Side-chain changes in a minibinder against Haliotis perlucin-like

A tyrosine near the end of a helix marked the site on perlucin-like, a protein from Haliotis, that was covered by a designed minibinder of 64 residues. All structures described here were computed, and every statement about binding is a prediction from a modelled interface, not a measurement.

Target sequence: MSTAMAPHQVLTLMVVGVCMFMQVQGDRCPLGFVRYKTSCYWFSTTKGSFSEARSMCRYLRSDLAKVTSKDEDDFIRHFALVRGKAEAYYLGGTDLRLEGRWMWEGEETQMPYTNWGSGQPNGRNKQNCIDIRKSVQNYKWNDIECHGIYNFICECSVLK

Starting binder sequence: PPNLTPKQREAYEEDMAMVRGMIANALETGADMPEVLAAFLRMLARLERQKAAGDPSLFDVDPD

Predicted complex (target, then binder):
């Protein structure tokens, strides 16, 4: 008989376990990641397309960042303004499954929180990825082509 | 390499070394990530071209 763990509990334990193995003292975030509440964030030092960024995050046992609340958005934008070295950072959201319907990668539901810059998304053409961009009202959200080469943000869960 | 400062050259070399390390680790730990390996190879090739061209675009201007 299985141990009655819900699927999200299994996933959380696996992510936390990987993060602990990557750190000496079971620290709360992997080296190079910054903590905010229950998440760890890496503001990348290198650039890539959306798919390259996603691959890098997965290599680091993380995913492209999903911004699901104003508090999280405020933290990310503040960090980008004060500590960031890049004009633009990819996030993990797309409308690739259905144009105009923005979803975080791996999720089946539309985003509950958004912070689009003025006039964004413009919805035209093949801009199916999201970045935050300094020139868009200090890192509000902007839709962009997924093959552009930009920095990106990875996110994983904090241990405990 | 034509117009890069020593600092810019080192930044390219650091990024290339990081991507090469990720490729080596992905190959060592196996296997079930061919799209990730392909992405890393594309990133490395782009960095090599940019370094050879003396392209400063790795270095964004700080926001402030």
């Amino acid at each position: 008989m299985s141990t009655a763990m819900a699927p999200h509990q299994v996933l959380t334990l696996m992510v936390v376990g990987v993060c602990m193995f990557m750190q000496v003292q079971g620290d709360r975030c992997p080296l190079g990641f910054v903590r905010y509440k229950t998440s760890c964030y890496w503001f990348s030092t290198t650039k890539g397309s959306f798919s390259e960024a996603r691959s890098m995050c997965r290599y680091l046992r993380s995913d492209l960042a999903k911004v699901t609340s104003k508090d999280e958005d405020d933290f990310i934008r503040h960090f980008a303004l004060v500590r960031g070295k890049a004009e633009a950072y990819y996030l993990g959201g797309t409308d690739l499954r259905l144009e105009g319907r923005w979803m975080w990668e791996g999720e089946e539901t539309q985003m509950p929180y958004t912070n689009w810059g003025s006039g964004q998304p413009n919805g035209r053409n093949k801009q199916n990825c999201i970045d935050i961009r300094k020139s868009v009202q200090n890192y509000k959200w902007n839709d962009i082509e997924c093959h552009g080469i930009y920095n990106f943000i990875c996110e994983c869960s904090v241990l405990k | 390499p034509p117009n890069l400062t020593p600092k810019q050259r080192e930044a390219y070399e650091e990024d290339m070394a990081m991507v090469r390390g990720m490729i080596a680790n992905a190959l060592e730990t196996g296997a079930d990530m061919p799209e990730v390996l392909a992405a890393f190879l594309r990133m490395l090739a782009r960095l090599e071209r940019q370094k050879a061209a003396g392209d400063p675009s790795l270095f964004d201007v700080d926001p402030d």

That tyrosine, Y59, shared a face of the target helix with E52, S55 and M56. From the binder's first helix, M22 lay against target M56 and Y59, N25 met Y59, and D15 and M18 rested on T46 in a target loop. From its second helix, V36, A39, F40 and M43 ran along the target helix, while R42 and R46 formed salt bridges with E52. In the binder's tail, D60 and D62 paired with target K47 and K85, respectively. Each trial made a mutation in the best design so far, called the parent, and was judged against it.

Trial 1 introduced R46M, which was predicted to impair binding. In the parent, this arginine of the second helix paired with target E52 and leaned against I149. Methionine keeps a long, flexible chain but has no charge, so loss of the salt bridge was a likely cause. The variant could not be placed reliably on the target, and R46 was retained.

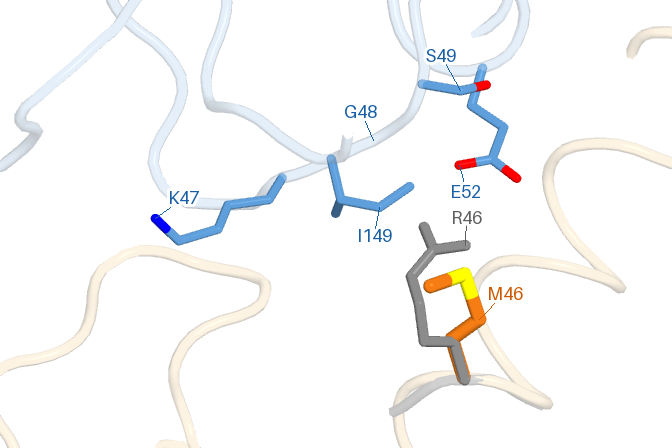
R46M laid onto the parent's pose, with the old side chain in gray, the new one in orange and target residues, including E52 and I149, in blue. Each close-up shows one of several predicted models, with close polar atoms joined by dashes; a bond that most other predictions lack is treated as absent in the text.

In trial 2, P63D left predicted binding about the same. The proline, near the end of the binder's tail, only grazed target K134, and the aspartate found no lasting partner, although the binder shifted on the target. There was apparently little to lose at this position, and the mutation was not kept.

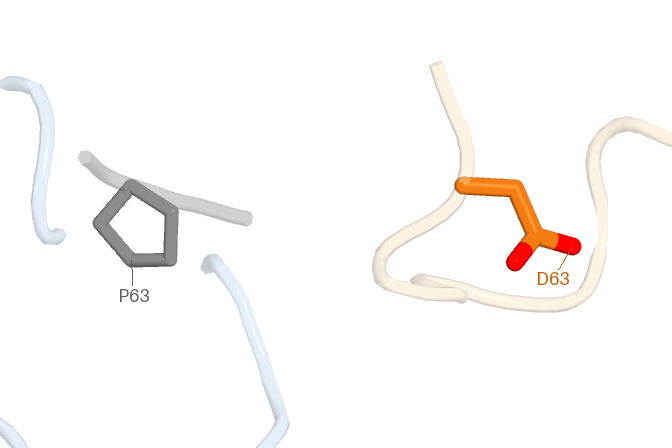
P63D with the parent laid onto the variant's pose and no target residue near enough to draw.

The E35Q variant of trial 3 was expected to be a weaker binder. Binder E35, in the second helix, made only a glancing contact with target S55, and the glutamine's contacts were uncertain. Because glutamine is nearly the same size as glutamate but neutral, the result suggested a role for the negative charge. The parent stayed as it was.

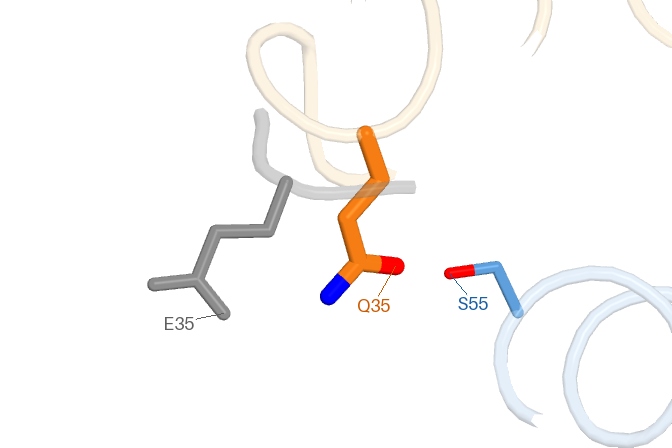
E35Q superimposed on the parent's pose, beside target S55.

Trial 4 tested P63E, and predicted binding was essentially unchanged. The model gave no dependable picture of what replaced the proline's faint contact with target K134. With aspartate and glutamate giving the same outcome, extra negative charge seemed to offer nothing to this already acidic tail, and the proline remained.

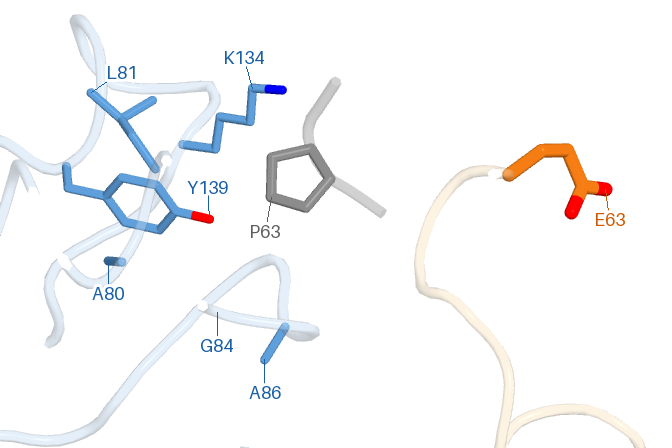
P63E laid onto the parent's pose, with target residues including A86, K134 and Y139.

E35D, in trial 5, was predicted to impair binding. Aspartate preserved the charge of the glutamate that brushed target S55 but held it one methylene closer to the backbone. The variant's placement was uncertain, so either the shorter reach or aspartate's poorer fit in a helix could have been responsible. Charge alone did not appear sufficient, and the mutation was dropped.

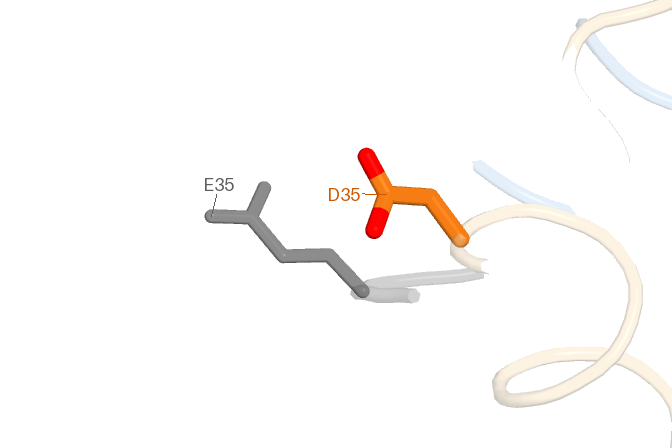
E35D in close-up, with no target residue within drawing distance.

Trial 6 made E35N, and this variant too was expected to be a weaker binder. Asparagine is both shorter than glutamate and neutral, and its contacts could not be established. The three replacements together suggested that binder position 35 needed both length and charge, although the slight contact with target S55 did not explain why. E35 was left in place.

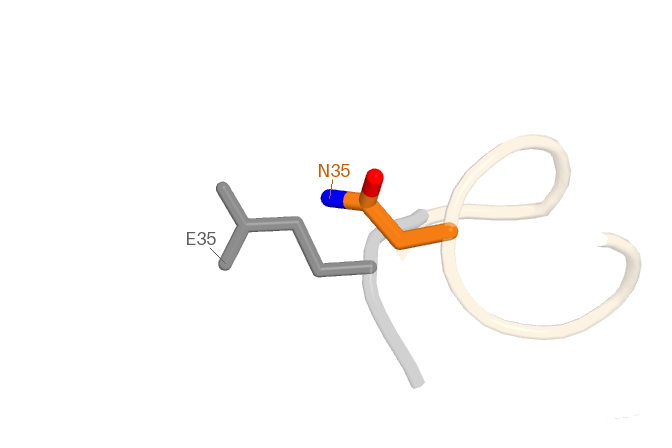
E35N on the parent's pose, with no target residue close enough to appear.

In trial 7, R42Y was predicted to impair binding. Binder R42 sat one helical turn from R46 and shared target E52 with it. Tyrosine can donate a hydrogen bond but cannot form a salt bridge, and its rigid ring adapts less easily than an arginine chain. Loss of the charge pair was a plausible cause, though the variant had no trustworthy pose. The arginine was kept.

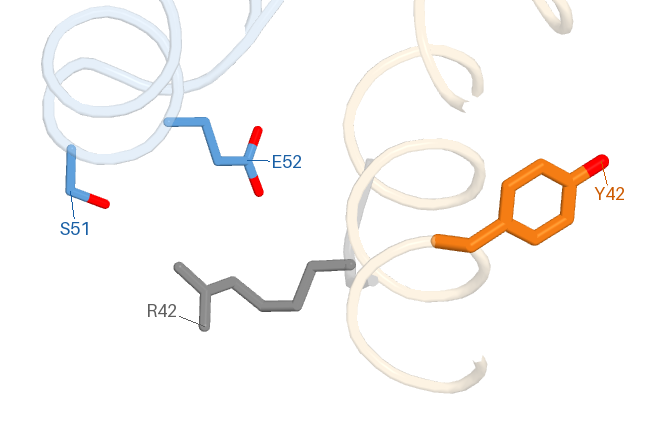
R42Y overlaid on the parent's pose, next to target S51 and E52.

A weaker binder was also expected from S57A in trial 8. This serine in the binder's tail lay at the edge of contact with target K47, and the alanine variant could not be positioned with confidence. A serine hydroxyl can help to shape a loop, but the contacts offered no clear explanation. The mutation was set aside.

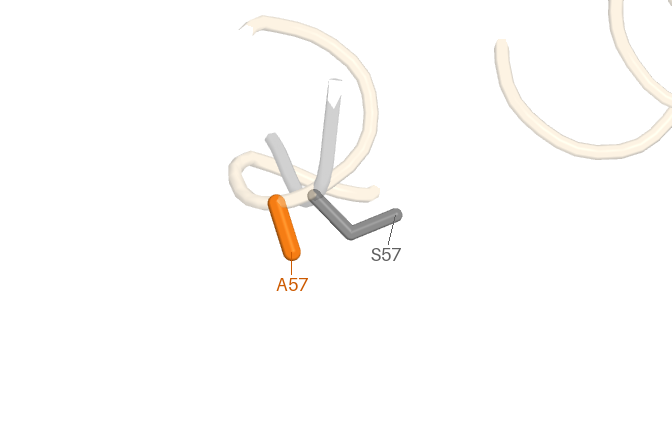
S57A laid onto the parent's pose, with no target residue in drawing range.

Trial 9 introduced A26I, which was predicted to improve binding greatly. The alanine, in the binder's first helix, had made no consistent contact with the target, whereas the isoleucine reached Y59. A tyrosine ring offers a broad surface to hydrocarbon side chains, and the larger residue probably covered a part of it that a methyl group could not. The A26I variant became the parent.

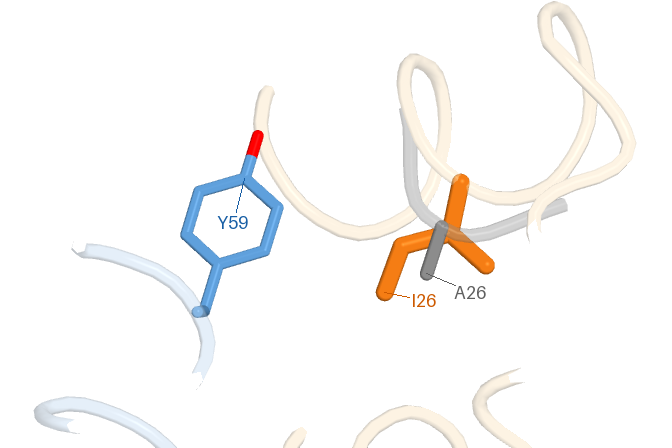
A26I in close-up with target Y59.

F40S, made on this parent in trial 10, was expected to give a much weaker binder. From the second helix, F40 had pressed against target S55, M56 and Y59, and the serine held none of these contacts. Elsewhere, binder M18 gained contacts with target W42 and M56, and binder M33 with Y59, while binder D60 lost its salt bridge to K47 and its contact with A86. Replacing a large aromatic ring with a small polar group probably hollowed out the hydrophobic centre of the interface more than these adjustments could offset. F40 was retained.

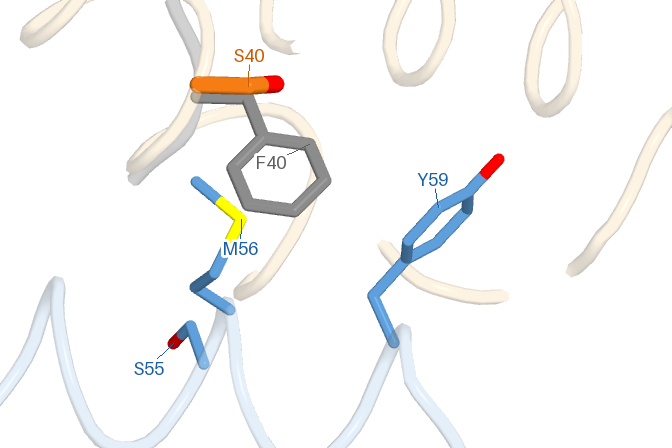
F40S with target S55, M56 and Y59.

In trial 11, Q50H made no appreciable difference to predicted binding. Neither glutamine nor histidine engaged the target steadily from this position in the second helix. Binder F40 lost its contact with target S55, which suggested that this was a dispensable part of the ring's packing. The histidine was not carried forward.

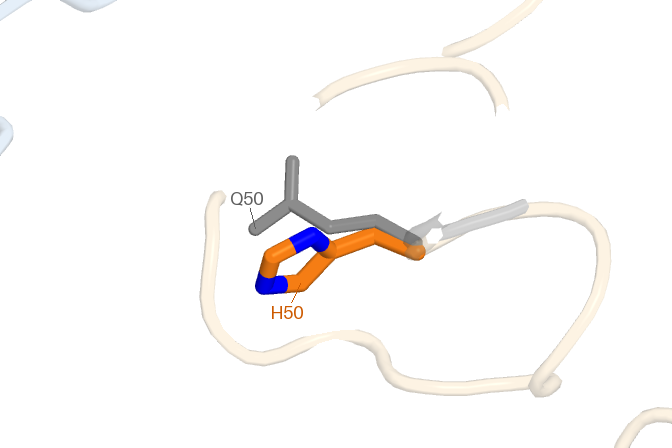
Q50H in close-up, with no target residue near enough to show.

Trial 12 tested R46P, which was predicted to impair binding severely. Proline could supply neither the charge that paired with target E52 nor the long chain that reached I149. It also lacks the backbone amide hydrogen needed within a helix, so it may have distorted the binder's second helix. No reliable pose was available to confirm this, and the parent was unchanged.

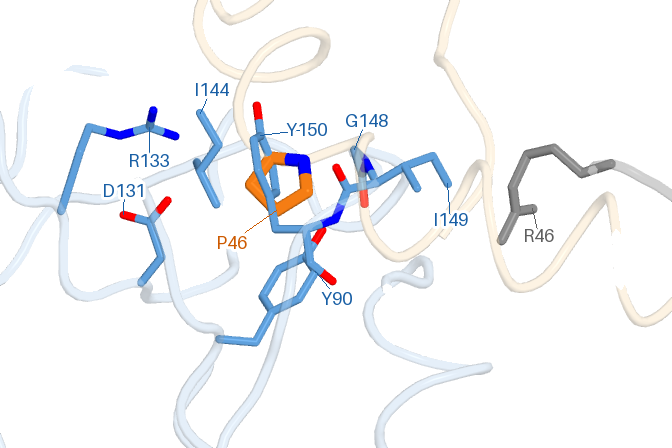
R46P laid onto the parent's pose, with target residues including G148, I149 and Y150.

The R46K variant of trial 13 was expected to be a far weaker binder. Lysine kept the positive charge, but it is shorter than arginine and lacks the flat guanidinium group that can engage both oxygens of a carboxylate. Its placement was unresolved, like that of methionine and proline at this position. Taken together, the three suggested that pairing with target E52 while lying against I149 depended on arginine's shape as well as its charge, and R46 stayed.

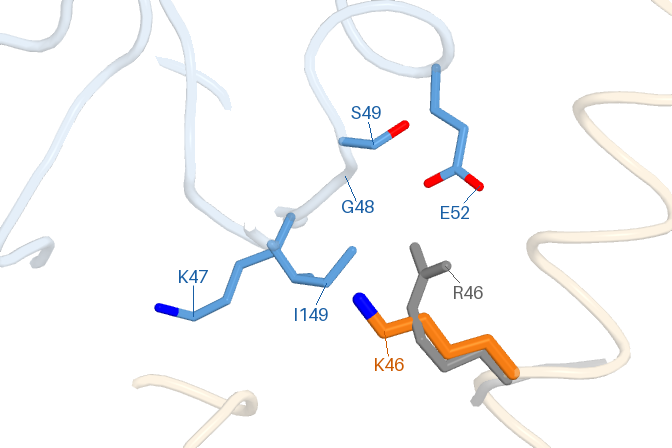
R46K superimposed on the parent's pose, with target K47, G48, S49, E52 and I149.

In trial 14, V19I was predicted to improve binding. The valine in the binder's first helix had no regular contact with the target, while isoleucine, one carbon larger, just reached T46 and M56. Elsewhere, binder M33 settled against target Y59 and binder E35 formed a salt bridge with target R58, while binder F40 lost touch with S55. Since the isoleucine's own contacts were light, the benefit may have come partly from a small change in how the binder was seated. The design carrying V19I+A26I became the parent.

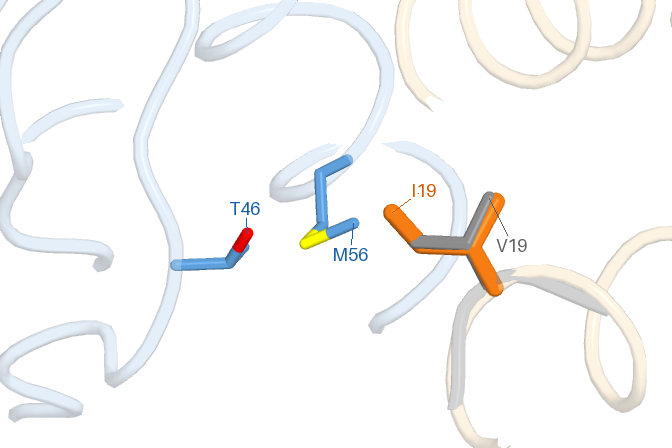
V19I with target T46 and M56, the parent laid onto the variant's pose.

Trial 15 made F59V, and the result was expected to be a stronger binder. At position 59 of the binder, in its tail, phenylalanine and valine both merely skimmed target K47. The neighbouring D60 came to rest against target K85 and gave up its contacts with A86 and E87, including a hydrogen bond to the E87 backbone. The smaller side chain may have let the tail lie differently, but the contacts did not clearly account for the gain. F59V was carried forward.

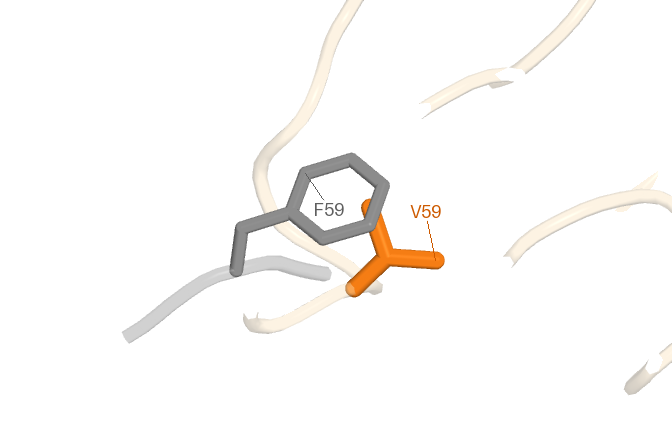
F59V in close-up, with no target residue close enough to draw.

A39V, in trial 16, was predicted to impair binding. The alanine in the binder's second helix lay against target E52, and valine kept that contact while also reaching S55. Binder V36, a turn away, lost its own contact with S55, and binder L58 gained one with target I149. The branched valine may have crowded a place where the helices approached closely, and it also favors a helix less than alanine does. The mutation was not adopted.

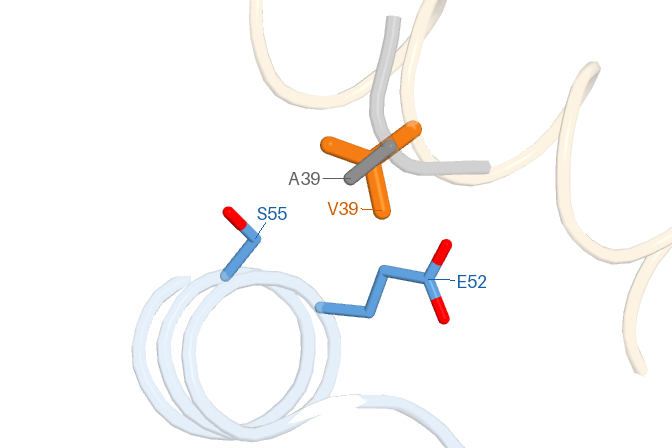
A39V with target E52 and S55.

The best design overall carried V19I+A26I+F59V and was expected to be a much stronger binder than the starting design.

Final binder sequence: PPNLTPKQREAYEEDMAMIRGMIANILETGADMPEVLAAFLRMLARLERQKAAGDPSLVDVDPD

Its interface was modelled with confidence. Binder M22, I26, M33, V36 and F40 surrounded target Y59, and N25 formed a hydrogen bond to it. Binder R42 and R46 still paired with target E52, and D60 with K47. Neither the starting salt bridge from binder D62 to target K85 nor the later one from E35 to R58 was among the final contacts.

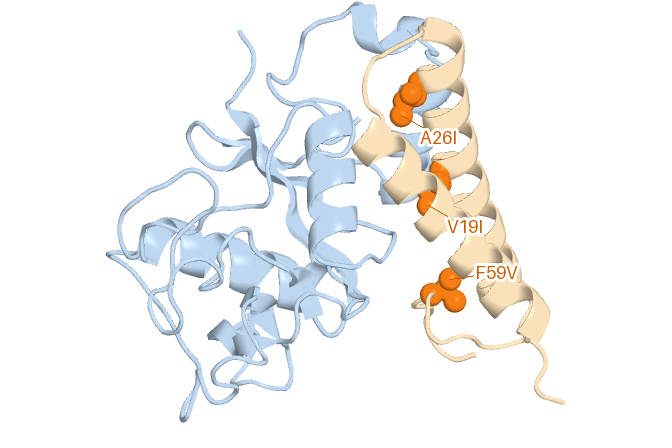
The whole final complex, with the target in pale blue, the binder in pale orange and the side chains of V19I+A26I+F59V as orange spheres.

Against this target, the predictions favored a binder that covered Y59 and M56 with substantial hydrophobic side chains: phenylalanine at binder position 40, isoleucine at 26 and 19, and the methionines at 22, 33 and 43, which made contacts but were never varied. Beside that patch, they favored arginines at 42 and 46 to meet target E52, with a small alanine at 39. Glutamate at 35, serine at 57 and valine at 59 of the binder were also preferred, for less certain reasons, while the mutations tried at 50 and 63 made little difference. The changes to avoid, by these predictions, were a small polar residue at 40, added bulk at 39, a shorter or neutral side chain at 35, and the loss of either arginine, even to lysine in the case of R46.